# Side-chain swaps in an antibody Fv against an antibiotic biosynthesis monooxygenase

The starting design is an antibody Fv that finds no reliable resting place on its target, an antibiotic biosynthesis monooxygenase from Pseudomonadota. Nobody has measured binding here; every structure and outcome is a computer prediction.

Target sequence: MPTTPTIARIWRGRTRRDIADAYEPYLRAEGIPPLEKTALGVQLLREDRDTETWFTTISYWADMQAMTAFTKGEPTKVHHLDRDAEFLIELPERIEIHRILVDRRGLR

Starting design: VH: DVQLQESGPSLVKPSQTLSLTCSVTGDSKKIFLWSWIRKFPGNRLEYMGYVLFDGKTSYNPSLKSRISITRDTSKNQYYLDLNSVTTEDTATYYCANLKYNYWGQGTLVTVSA VL: DIVLTQSPATLSVTPGNSVSLSCRASQSISTNLHWYQQKSHESPRLLIKYASQSVSGIPSRFSGSGSGTDFTLSINSVETEDFGMYFCQQSYSVPDTFGGGTKLEIK

The predicted pose of the binder on its target:
């Protein structure tokens, strides 16, 4: 039985434009697999701007309990990758946690 | 901790290639990017470029046709090659990681006939 | 390239007095500006990162402010060991660039 997600956990980070092409494979290799093990779904998004590139990771969870089992009780805590401090212009201080009000993905 | 040390010739003739080595010691596992910076007579600093741990590079456009930055991860060393030097390339050369504030001691390279 | 203009070029000060050093960027660089000190025959030393953030091991008399295009390094109660060159550096856009420097010297 597929489980419908009710929580989106959103991480956002930004790099200089010149470093983005090195960060993306790093983030894909190191940041995504831990989420894939436990989340109902994971998206990695990229937006190139004039001098910066923004990355967004969205993970989807059945409820807060499932998500906090992944985070070990600190739902807004950012789990920085080893090289994030060098890659990111600023280290994010908090994770965004949203209740999903509408989810029409995969209806077809 | 991390230590950086530049090495190479202190005198290079015009039109030759300036080649420097940056040796890295200590716990450098968190370091992903290595850069070269030079200081000209008169205290002007120029960011020359960098090499990433995976070998990708980025160079200052003013140097793009002349500069090469490479690495040897087995030796924990990073290299600068600057082709076709002139007396205007006389400077103190530093290897550095600016994000974590690691700098070598600097090495003066004089370009002179 | 983003041009960083430092002023004044030379600043004479009596130890114990306070000073402010200016760095102006040719375009907005948000807070991606860093301050370095370089004494004779030494490597640059990071004083302030990201316009106003403190750096471990740097005396609290050093502070920074600003965003966008106008940035200031303040030194409260200058000590004799503070004399030397001061540079700002931007990390907003490739290539990274440095200001022309301010020389802090004894009056």
């Amino acid at each position: 039985m597929p489980t419908t997600p009710t929580i989106a956990r959103i991480w956002r980070g930004r790099t200089r434009r010149d470093i983005a092409d090195a960060y993306e494979p790093y983030l894909r290799a190191e940041g995504i697999p831990p989420l894939e093990k436990t989340a109902l779904g994971v998206q990695l998004l990229r937006e190139d701007r004039d001098t910066e590139t923004w990355f967004t990771t969205i993970s989807y969870w059945a409820d807060m309990q499932a998500m906090t089992a992944f985070t070990k009780g600190e739902p807004t805590k950012v789990h920085h990758l080893d090289r994030d401090a060098e890659f990111l212009i600023e280290l994010p201080e908090r994770i965004e946690i949203h209740r999903i009000l509408v989810d029409r993905r995969g209806l077809r | 901790d991390v230590q950086l040390q530049e090495s190479g010739p202190s005198l290079v003739k015009p039109s030759q290639t300036l080649s420097l080595t940056c040796s890295v010691t200590g716990d450098s596992k968190k370091i992903f990017l290595w850069s070269w910076i030079r200081k000209f007579p008169g205290n002007r600093l120029e960011y020359m470029g960098y090499v990433l741990f995976d070998g990708k590079t980025s160079y200052n456009p003013s140097l793009k046709s002349r500069i090469s930055i490479t690495r040897d991860t087995s030796k924990n060393q990073y290299y600068l090659d600057l082709n076709s030097v002139t007396t205007e390339d006389t400077a103190t050369y530093y290897c550095a990681n600016l994000k974590y504030n690691y700098w070598g001691q600097g090495t003066l390279v004089t370009v002179s006939a | 390239d983003i041009v960083l203009t430092q002023s004044p070029a030379t600043l004479s000060v009596t130890p114990g007095n306070s000073v402010s050093l200016s760095c102006r960027a040719s375009q907005s660089i948000s807070t991606n500006l860093h301050w370095y000190q370089q004494k004779s025959h030494e490597s640059p030393r990071l004083l302030i990162k990201y316009a106003s953030q403190s750096v471990s091991g740097i005396p609290s008399r050093f502070s920074g402010s600003g965003s966008g295009t106008d940035f200031t390094l303040s030194i409260n109660s200058v000590e004799t060991e503070d004399f030397g060159m001061y540079f700002c550096q931007q990390s907003y856009s490739v290539p990274d660039t440095f200001g022309g420097g301010t020389k802090l010297e004894i009056k």

The prefixes H: and L: mark the binder's heavy and light chains, and unprefixed residues belong to the target. Numbering runs sequentially along each chain. Each variant is compared with its parent, the best design so far.

## Proline in place of H:Leu33, phenylalanine in place of L:Tyr50, leucine in place of L:Val94

These residues lie in CDR-H1, CDR-L2 and CDR-L3, with no known target partners. Do the swaps impair predicted binding?

Yes, it is impaired, and the placement remains uncertain. Proline removes a backbone NH and restricts the loop, which may hurt, but the three effects cannot be separated.

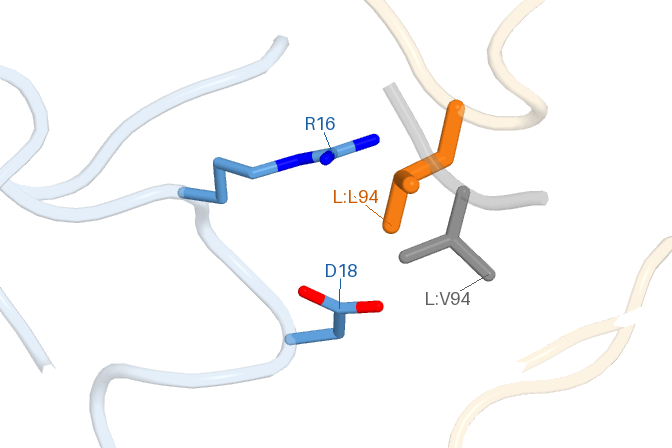
Leucine in place of L:Val94 is shown with Arg16 and Asp18, with the old side chain gray, the new one orange and target residues blue. These views use one predicted model apiece and draw its polar contacts as dashes; some don't hold up in repeat predictions, and the text doesn't count them.

## Alanine in place of L:Ser91, phenylalanine in place of L:Tyr92, tyrosine in place of L:Val94

All three sit in CDR-L3, without established contacts. Would this variant be preferred over the parent?

No; neither is predicted to bind better. Removing two hydroxyls and adding an aromatic ring leaves the pose unresolved, and the parent stays.

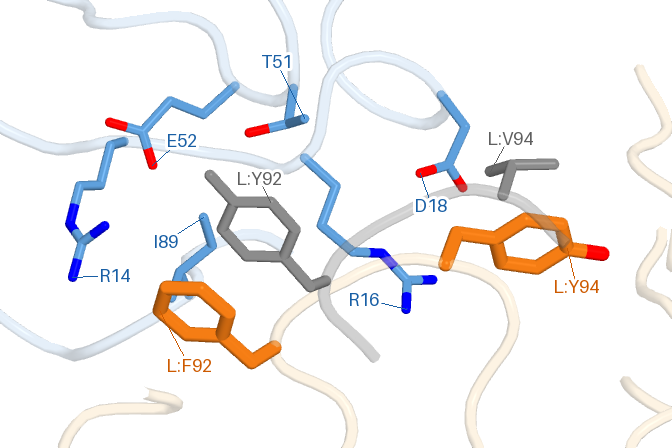
Phenylalanine in place of L:Tyr92 and tyrosine in place of L:Val94 are shown with Arg16, Asp18, Thr51 and Glu52.

## Valine in place of H:Leu52, aspartate in place of H:Asn97, threonine in place of H:Tyr100

H:Leu52 is in CDR-H2 and the others in CDR-H3, none with a dependable contact. Judge this variant: does predicted binding drop?

Yes, it drops. Two side chains shrink and one gains a negative charge, but without a credible pose the cause stays open.

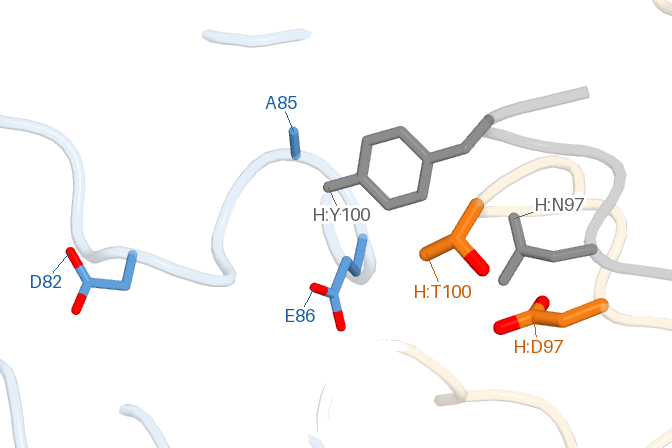
Threonine in place of H:Tyr100 and aspartate in place of H:Asn97 appear with Asp82, Ala85 and Glu86.

## Tryptophan in place of H:Lys29, valine in place of H:Lys99, glutamine in place of L:Val94

The old residues, in CDR-H1, CDR-H3 and CDR-L3, have no identifiable partners. Do these swaps impair modelled binding?

Yes, it suffers, and the Fv still fails to settle. Losing two positive charges could matter, though no contact demonstrates it.

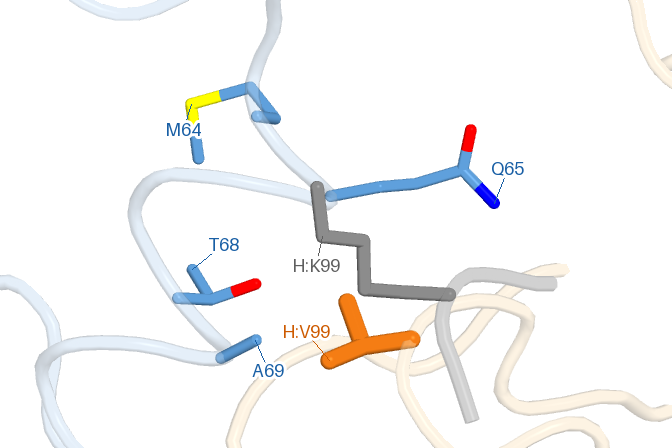
Valine in place of H:Lys99 appears with Met64, Gln65, Thr68 and Ala69, the old binder laid onto the new pose.

## Lysine in place of H:Ile31

This CDR-H1 isoleucine has no defined contact. Would a long, positive side chain here be preferred for engaging the target?

No, the parent is predicted to bind better. The lysine alone brings no trustworthy pose, so contacts cannot explain the loss.

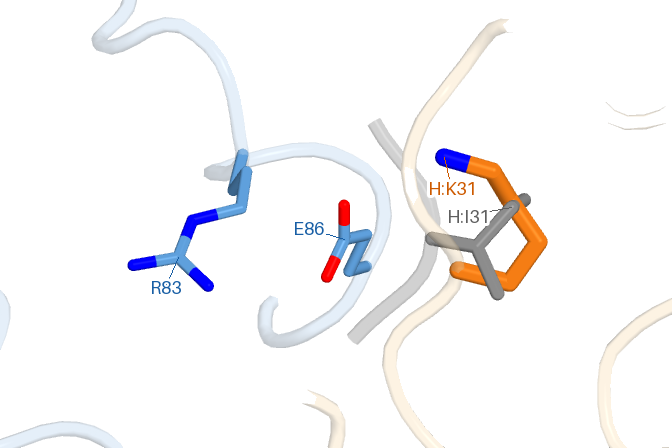
Lysine in place of H:Ile31 is shown with Arg83 and Glu86.

## Glutamate in place of H:Phe32

The next CDR-H1 residue also lacks an assigned partner. With an acid replacing its ring, does computed binding drop?

Yes, it falls, and the placement stays doubtful. Glutamate offers less packing surface and is costly to bury, either of which might contribute.

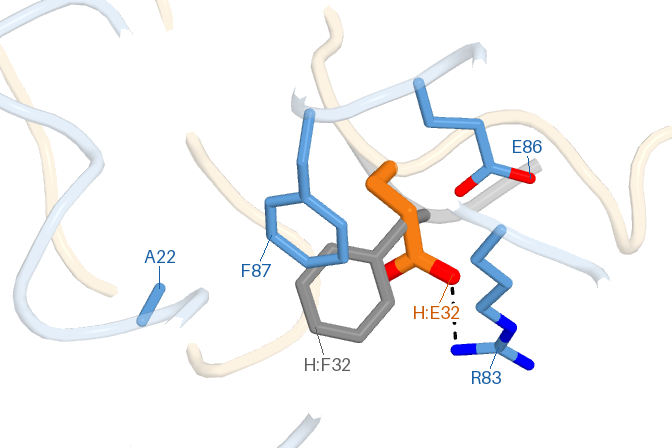
Glutamate in place of H:Phe32 is shown with Ala22, Arg83, Glu86 and Phe87.

## Glutamine in place of L:Asp96

This CDR-L3 aspartate has no secure contact in the parent. Does a neutral amide impair predicted binding?

Yes, it does. The negative charge may be useful, although neither design sits firmly enough to show how.

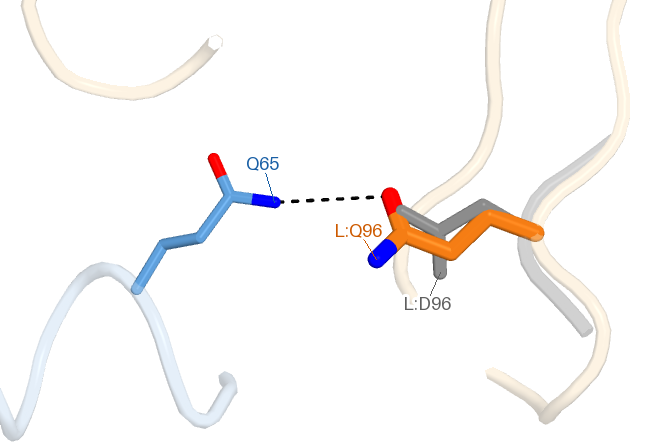
Glutamine in place of L:Asp96 appears with Gln65, the old binder laid onto the new pose.

## Asparagine in place of L:Tyr92

This CDR-L3 tyrosine has no known partner either. Would the asparagine variant be preferred over the parent?

Yes, it is predicted to bind better, and it becomes the parent. The Fv now adopts a definite pose, with L:Asn92 resting against Thr51 in a target loop. A small polar side chain may fit beside this threonine more easily than a bulky ring.

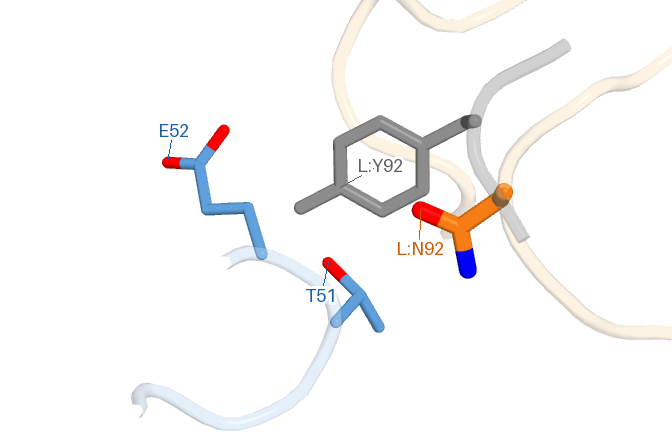
Asparagine in place of L:Tyr92 is shown with Thr51 and Glu52.

## Aspartate in place of H:Asn97, serine in place of H:Tyr100, proline in place of L:Asp96

In CDR-H3, H:Asn97 hydrogen-bonds to Glu86, while H:Tyr100 lies against Ala85 and Glu86 on a target helix. L:Asp96 forms a salt bridge with Arg16 on a strand. Judge this variant: does predicted binding drop?

Yes, steeply, and the defined pose is lost. Aspartate would put like charges together at Glu86, serine offers little packing, and proline cannot form the salt bridge. Any of these could be responsible.

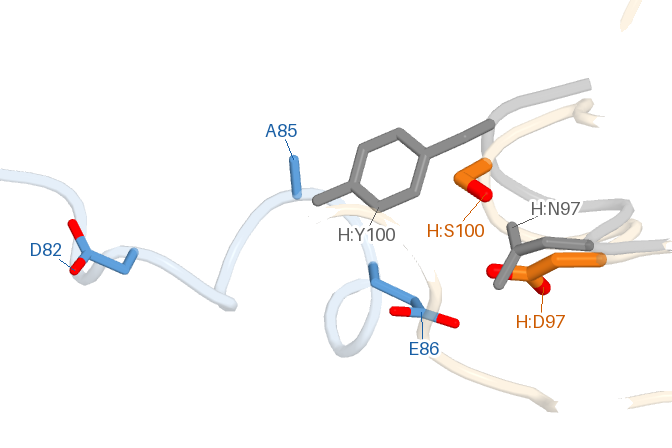
Serine in place of H:Tyr100 and aspartate in place of H:Asn97 appear with Asp82, Ala85 and Glu86, the variant laid onto the parent's pose.

## Threonine in place of H:Tyr50

From CDR-H2, this tyrosine hydrogen-bonds to Asp18 in a target loop. Does threonine impair modelled binding?

Yes, severely, and no reliable pose survives. Threonine also has a hydroxyl, but is probably too short to carry it to Asp18.

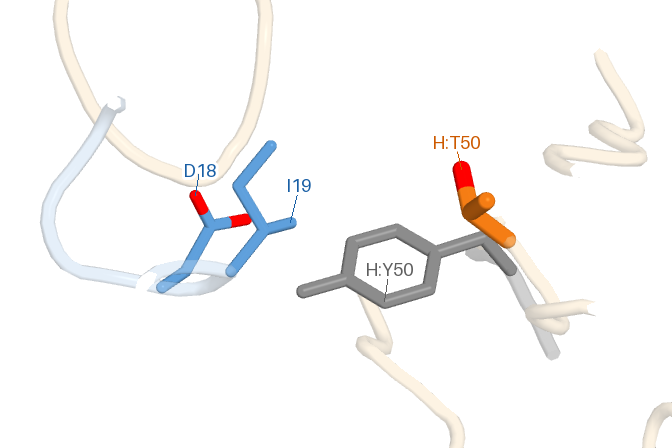
Threonine in place of H:Tyr50 is shown with Asp18 and Ile19.

## Arginine in place of H:Ile31

The isoleucine now just grazes Arg83 and Glu86. Would arginine be preferred here?

No, the parent is predicted to bind far better, and the variant's placement is uncertain. Arginine might pair with Glu86, but it might also crowd or repel Arg83; the parent's faint contacts do not account for so large a loss.

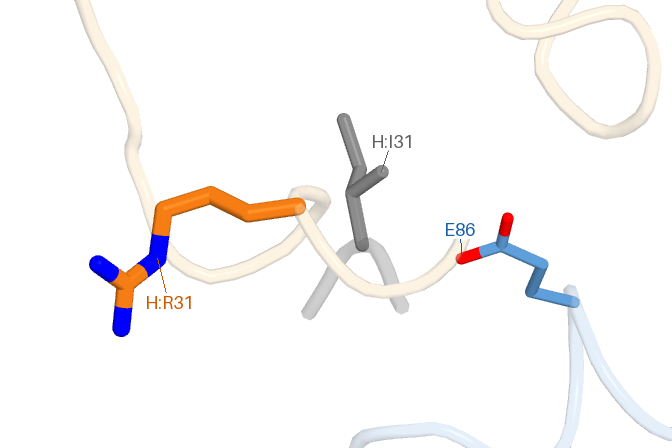
Arginine in place of H:Ile31 appears with Glu86, the variant laid onto the parent's pose.

## Aspartate in place of H:Lys29, tryptophan in place of H:Lys30, phenylalanine in place of H:Lys99

In CDR-H1, the H:Lys29 backbone hydrogen-bonds to Arg83, and H:Lys30 brushes Asp82, Arg83 and Glu86. H:Lys99 leans on Ala85 and Glu86 and hydrogen-bonds to the backbone of Leu88 and Ile89. Does computed binding drop with these swaps?

Yes, sharply, leaving no dependable pose. Three positive charges disappear near an acidic patch, and phenylalanine cannot copy lysine's side-chain hydrogen bonds. Both are plausible causes.

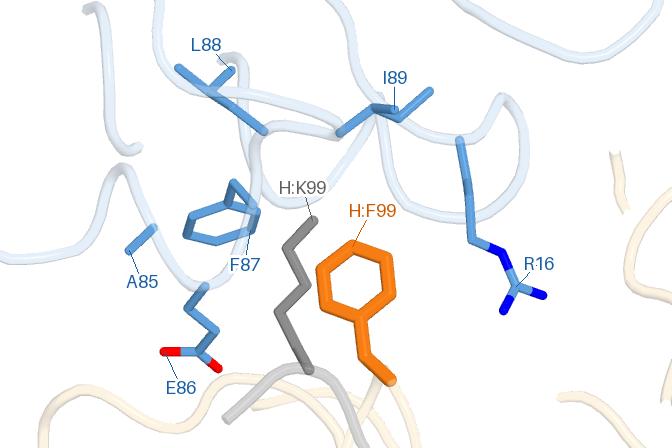
Phenylalanine in place of H:Lys99 is shown with Ala85, Glu86, Leu88 and Ile89.

## Lysine in place of H:Ile31, tyrosine in place of H:Phe32, phenylalanine in place of H:Leu98

H:Ile31 skims Arg83 and Glu86. H:Phe32 lies against Arg83, Glu86 and Phe87, with a backbone hydrogen bond to Glu86, while H:Leu98 in CDR-H3 makes no lasting contact. Do these swaps impair predicted binding?

No, they improve it greatly, and all three pass into the new parent. H:Lys31 meets Asp82, and H:Tyr32 keeps only the packing against Glu86. H:Phe98 nestles against Arg16, Ile19 and Glu86, its backbone hydrogen-bonding to Glu86.

Nearby, H:Leu33 gains contact with Ile19 and Glu86, and the H:Lys30 backbone bonds to Arg83. H:Tyr100 leaves Ala85 and Glu86, and L:Ser91 loses a backbone hydrogen bond to Arg16.

The larger ring at H:98 may fill unused space, but no swap can claim the gain alone. Lysine at H:31 scored as a loss by itself earlier, so its value may depend on its surroundings.

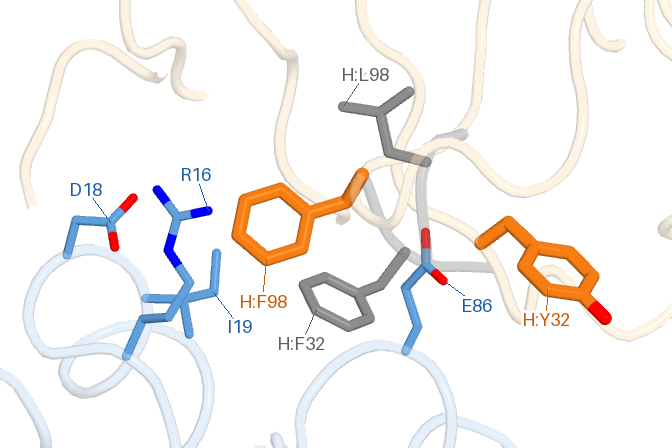
Tyrosine in place of H:Phe32 and phenylalanine in place of H:Leu98 appear with Arg16, Asp18, Ile19 and Glu86, the old binder laid onto the new pose.

## Tyrosine in place of L:Val94

This CDR-L3 valine rests against Asp18. Would the tyrosine variant be preferred over the parent?

No, the parent is expected to bind far better, and the variant has no settled pose. The ring may be hard to accommodate in this particular parent.

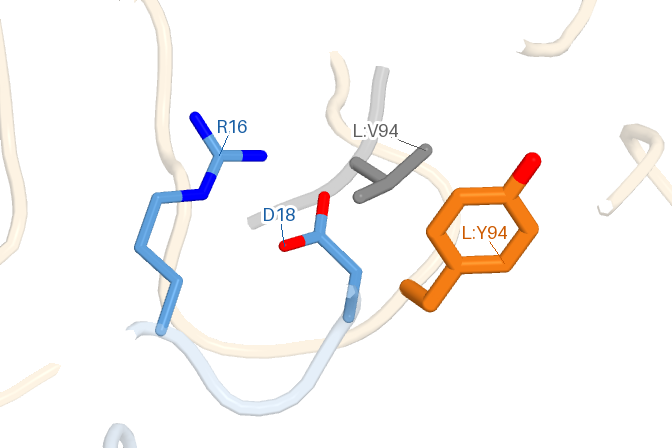
Tyrosine in place of L:Val94 is shown with Arg16 and Asp18.

## Phenylalanine in place of H:Leu52, asparagine in place of L:Tyr50, methionine in place of L:Asp96

H:Leu52 touches Ile19 and Ala22, L:Tyr50 lies against Ile89, and L:Asp96 pairs with Arg16. Judge this variant: does modelled binding drop?

Yes, heavily, and the pose becomes unreliable. Methionine cannot keep the salt bridge, echoing the other losses when L:Asp96 is replaced. Crowding at H:52 or reduced packing at L:50 could also contribute.

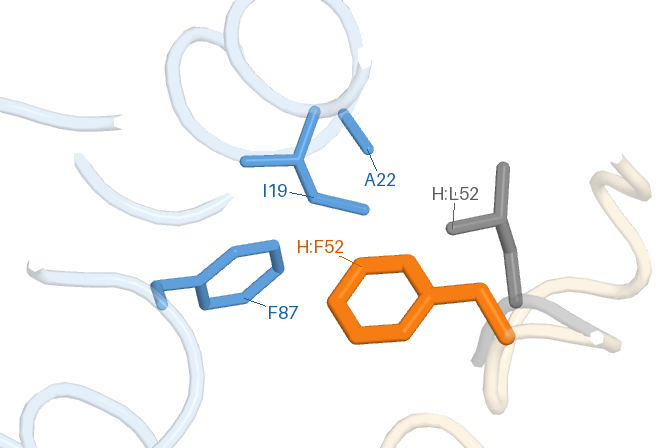
Phenylalanine in place of H:Leu52 appears with Ile19, Ala22 and Phe87, the variant laid onto the parent's pose.

## Phenylalanine in place of H:Tyr32

The tyrosine lies against Glu86, and this swap removes only its hydroxyl. Does that impair predicted binding?

Yes, greatly. Phenylalanine still touches Glu86, so the contacts leave the loss unexplained. The comparison does suggest that the hydroxyl matters in this parent, perhaps by supporting the loop's shape.

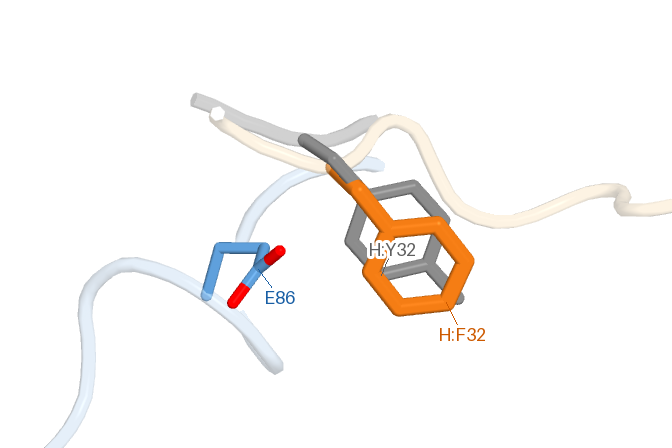
Phenylalanine in place of H:Tyr32 is shown with Glu86.

## Phenylalanine in place of H:Leu33, leucine in place of H:Tyr100, tyrosine in place of L:Val94

H:Leu33 touches Ile19 and Glu86, with a backbone hydrogen bond to Glu86. H:Tyr100 has no persistent contact, and L:Val94 rests against Asp18. Would this variant be preferred over the parent?

Yes, it is predicted to bind better, and all three swaps are kept. H:Phe33 retains the backbone bond and lies against Arg83, Glu86 and Phe87 instead of Ile19 and Glu86. H:Leu100 makes no regular contact, and L:Tyr94 meets Asp18. In CDR-H2, H:Phe53 gains Tyr26 while H:Leu52 loses Ala22.

Aromatic packing around Phe87 and Tyr26 may explain the gain, though no swap is isolated. Tyrosine at L:94 fared badly alone in the same parent, so its companions apparently accommodate or offset it.

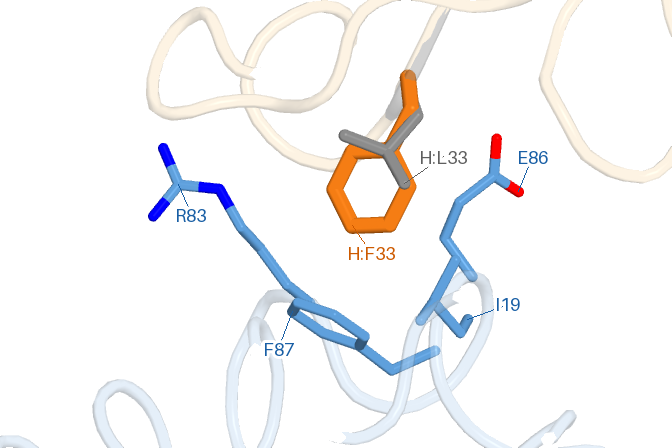
Phenylalanine in place of H:Leu33 is shown with Ile19, Arg83, Glu86 and Phe87.

## What this target wants from a binder

That last variant is the best overall, with a confidently modelled interface and far better predicted binding than the start. It carries H:Lys31, H:Tyr32, H:Phe33, H:Phe98, H:Leu100, L:Asn92 and L:Tyr94.

Final design: VH: DVQLQESGPSLVKPSQTLSLTCSVTGDSKKKYFWSWIRKFPGNRLEYMGYVLFDGKTSYNPSLKSRISITRDTSKNQYYLDLNSVTTEDTATYYCANFKLNYWGQGTLVTVSA VL: DIVLTQSPATLSVTPGNSVSLSCRASQSISTNLHWYQQKSHESPRLLIKYASQSVSGIPSRFSGSGSGTDFTLSINSVETEDFGMYFCQQSNSYPDTFGGGTKLEIK

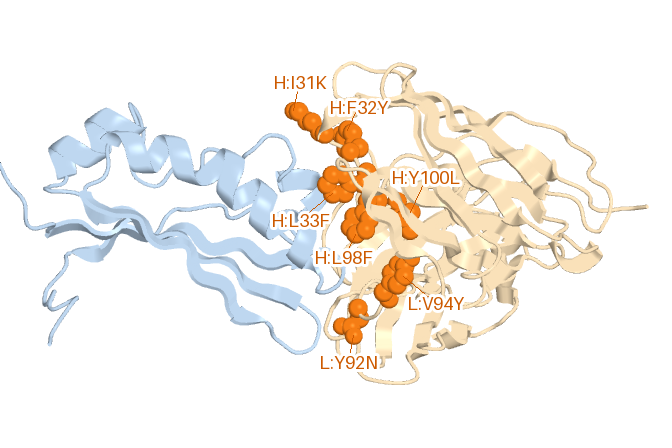
The whole final complex shows the target in pale blue, the binder in pale orange and side chains that differ from the start as orange spheres.

The predictions favor a heavy chain that surrounds Glu86. That means tyrosine at H:32, an amide at H:97 for hydrogen bonding, and phenylalanines at H:33 and H:98, which add both packing and backbone bonds. Lysine at H:99 reaches the backbone of Ala85 and Leu88, while lysine at H:31 meets Asp82. Nonpolar contacts extend the patch: H:Phe53 lies against Tyr26, Arg83 and Phe87, H:Leu52 against Ile19, and L:Tyr50 against Ile89.

Elsewhere, the models favor an acid at L:96 facing Arg16, tyrosine at H:50 to reach Asp18, and a small polar residue at L:92 beside Thr51.

They disfavor shortening H:Tyr50, removing the H:Tyr32 hydroxyl, neutralizing L:Asp96 and placing arginine at H:31. Acids near Glu86 and loss of the heavy-chain lysines also look unfavorable, though that evidence comes mostly from combined swaps. Lysine at H:31 and tyrosine at L:94 are favored only in combination, since each lowers predicted binding when introduced alone.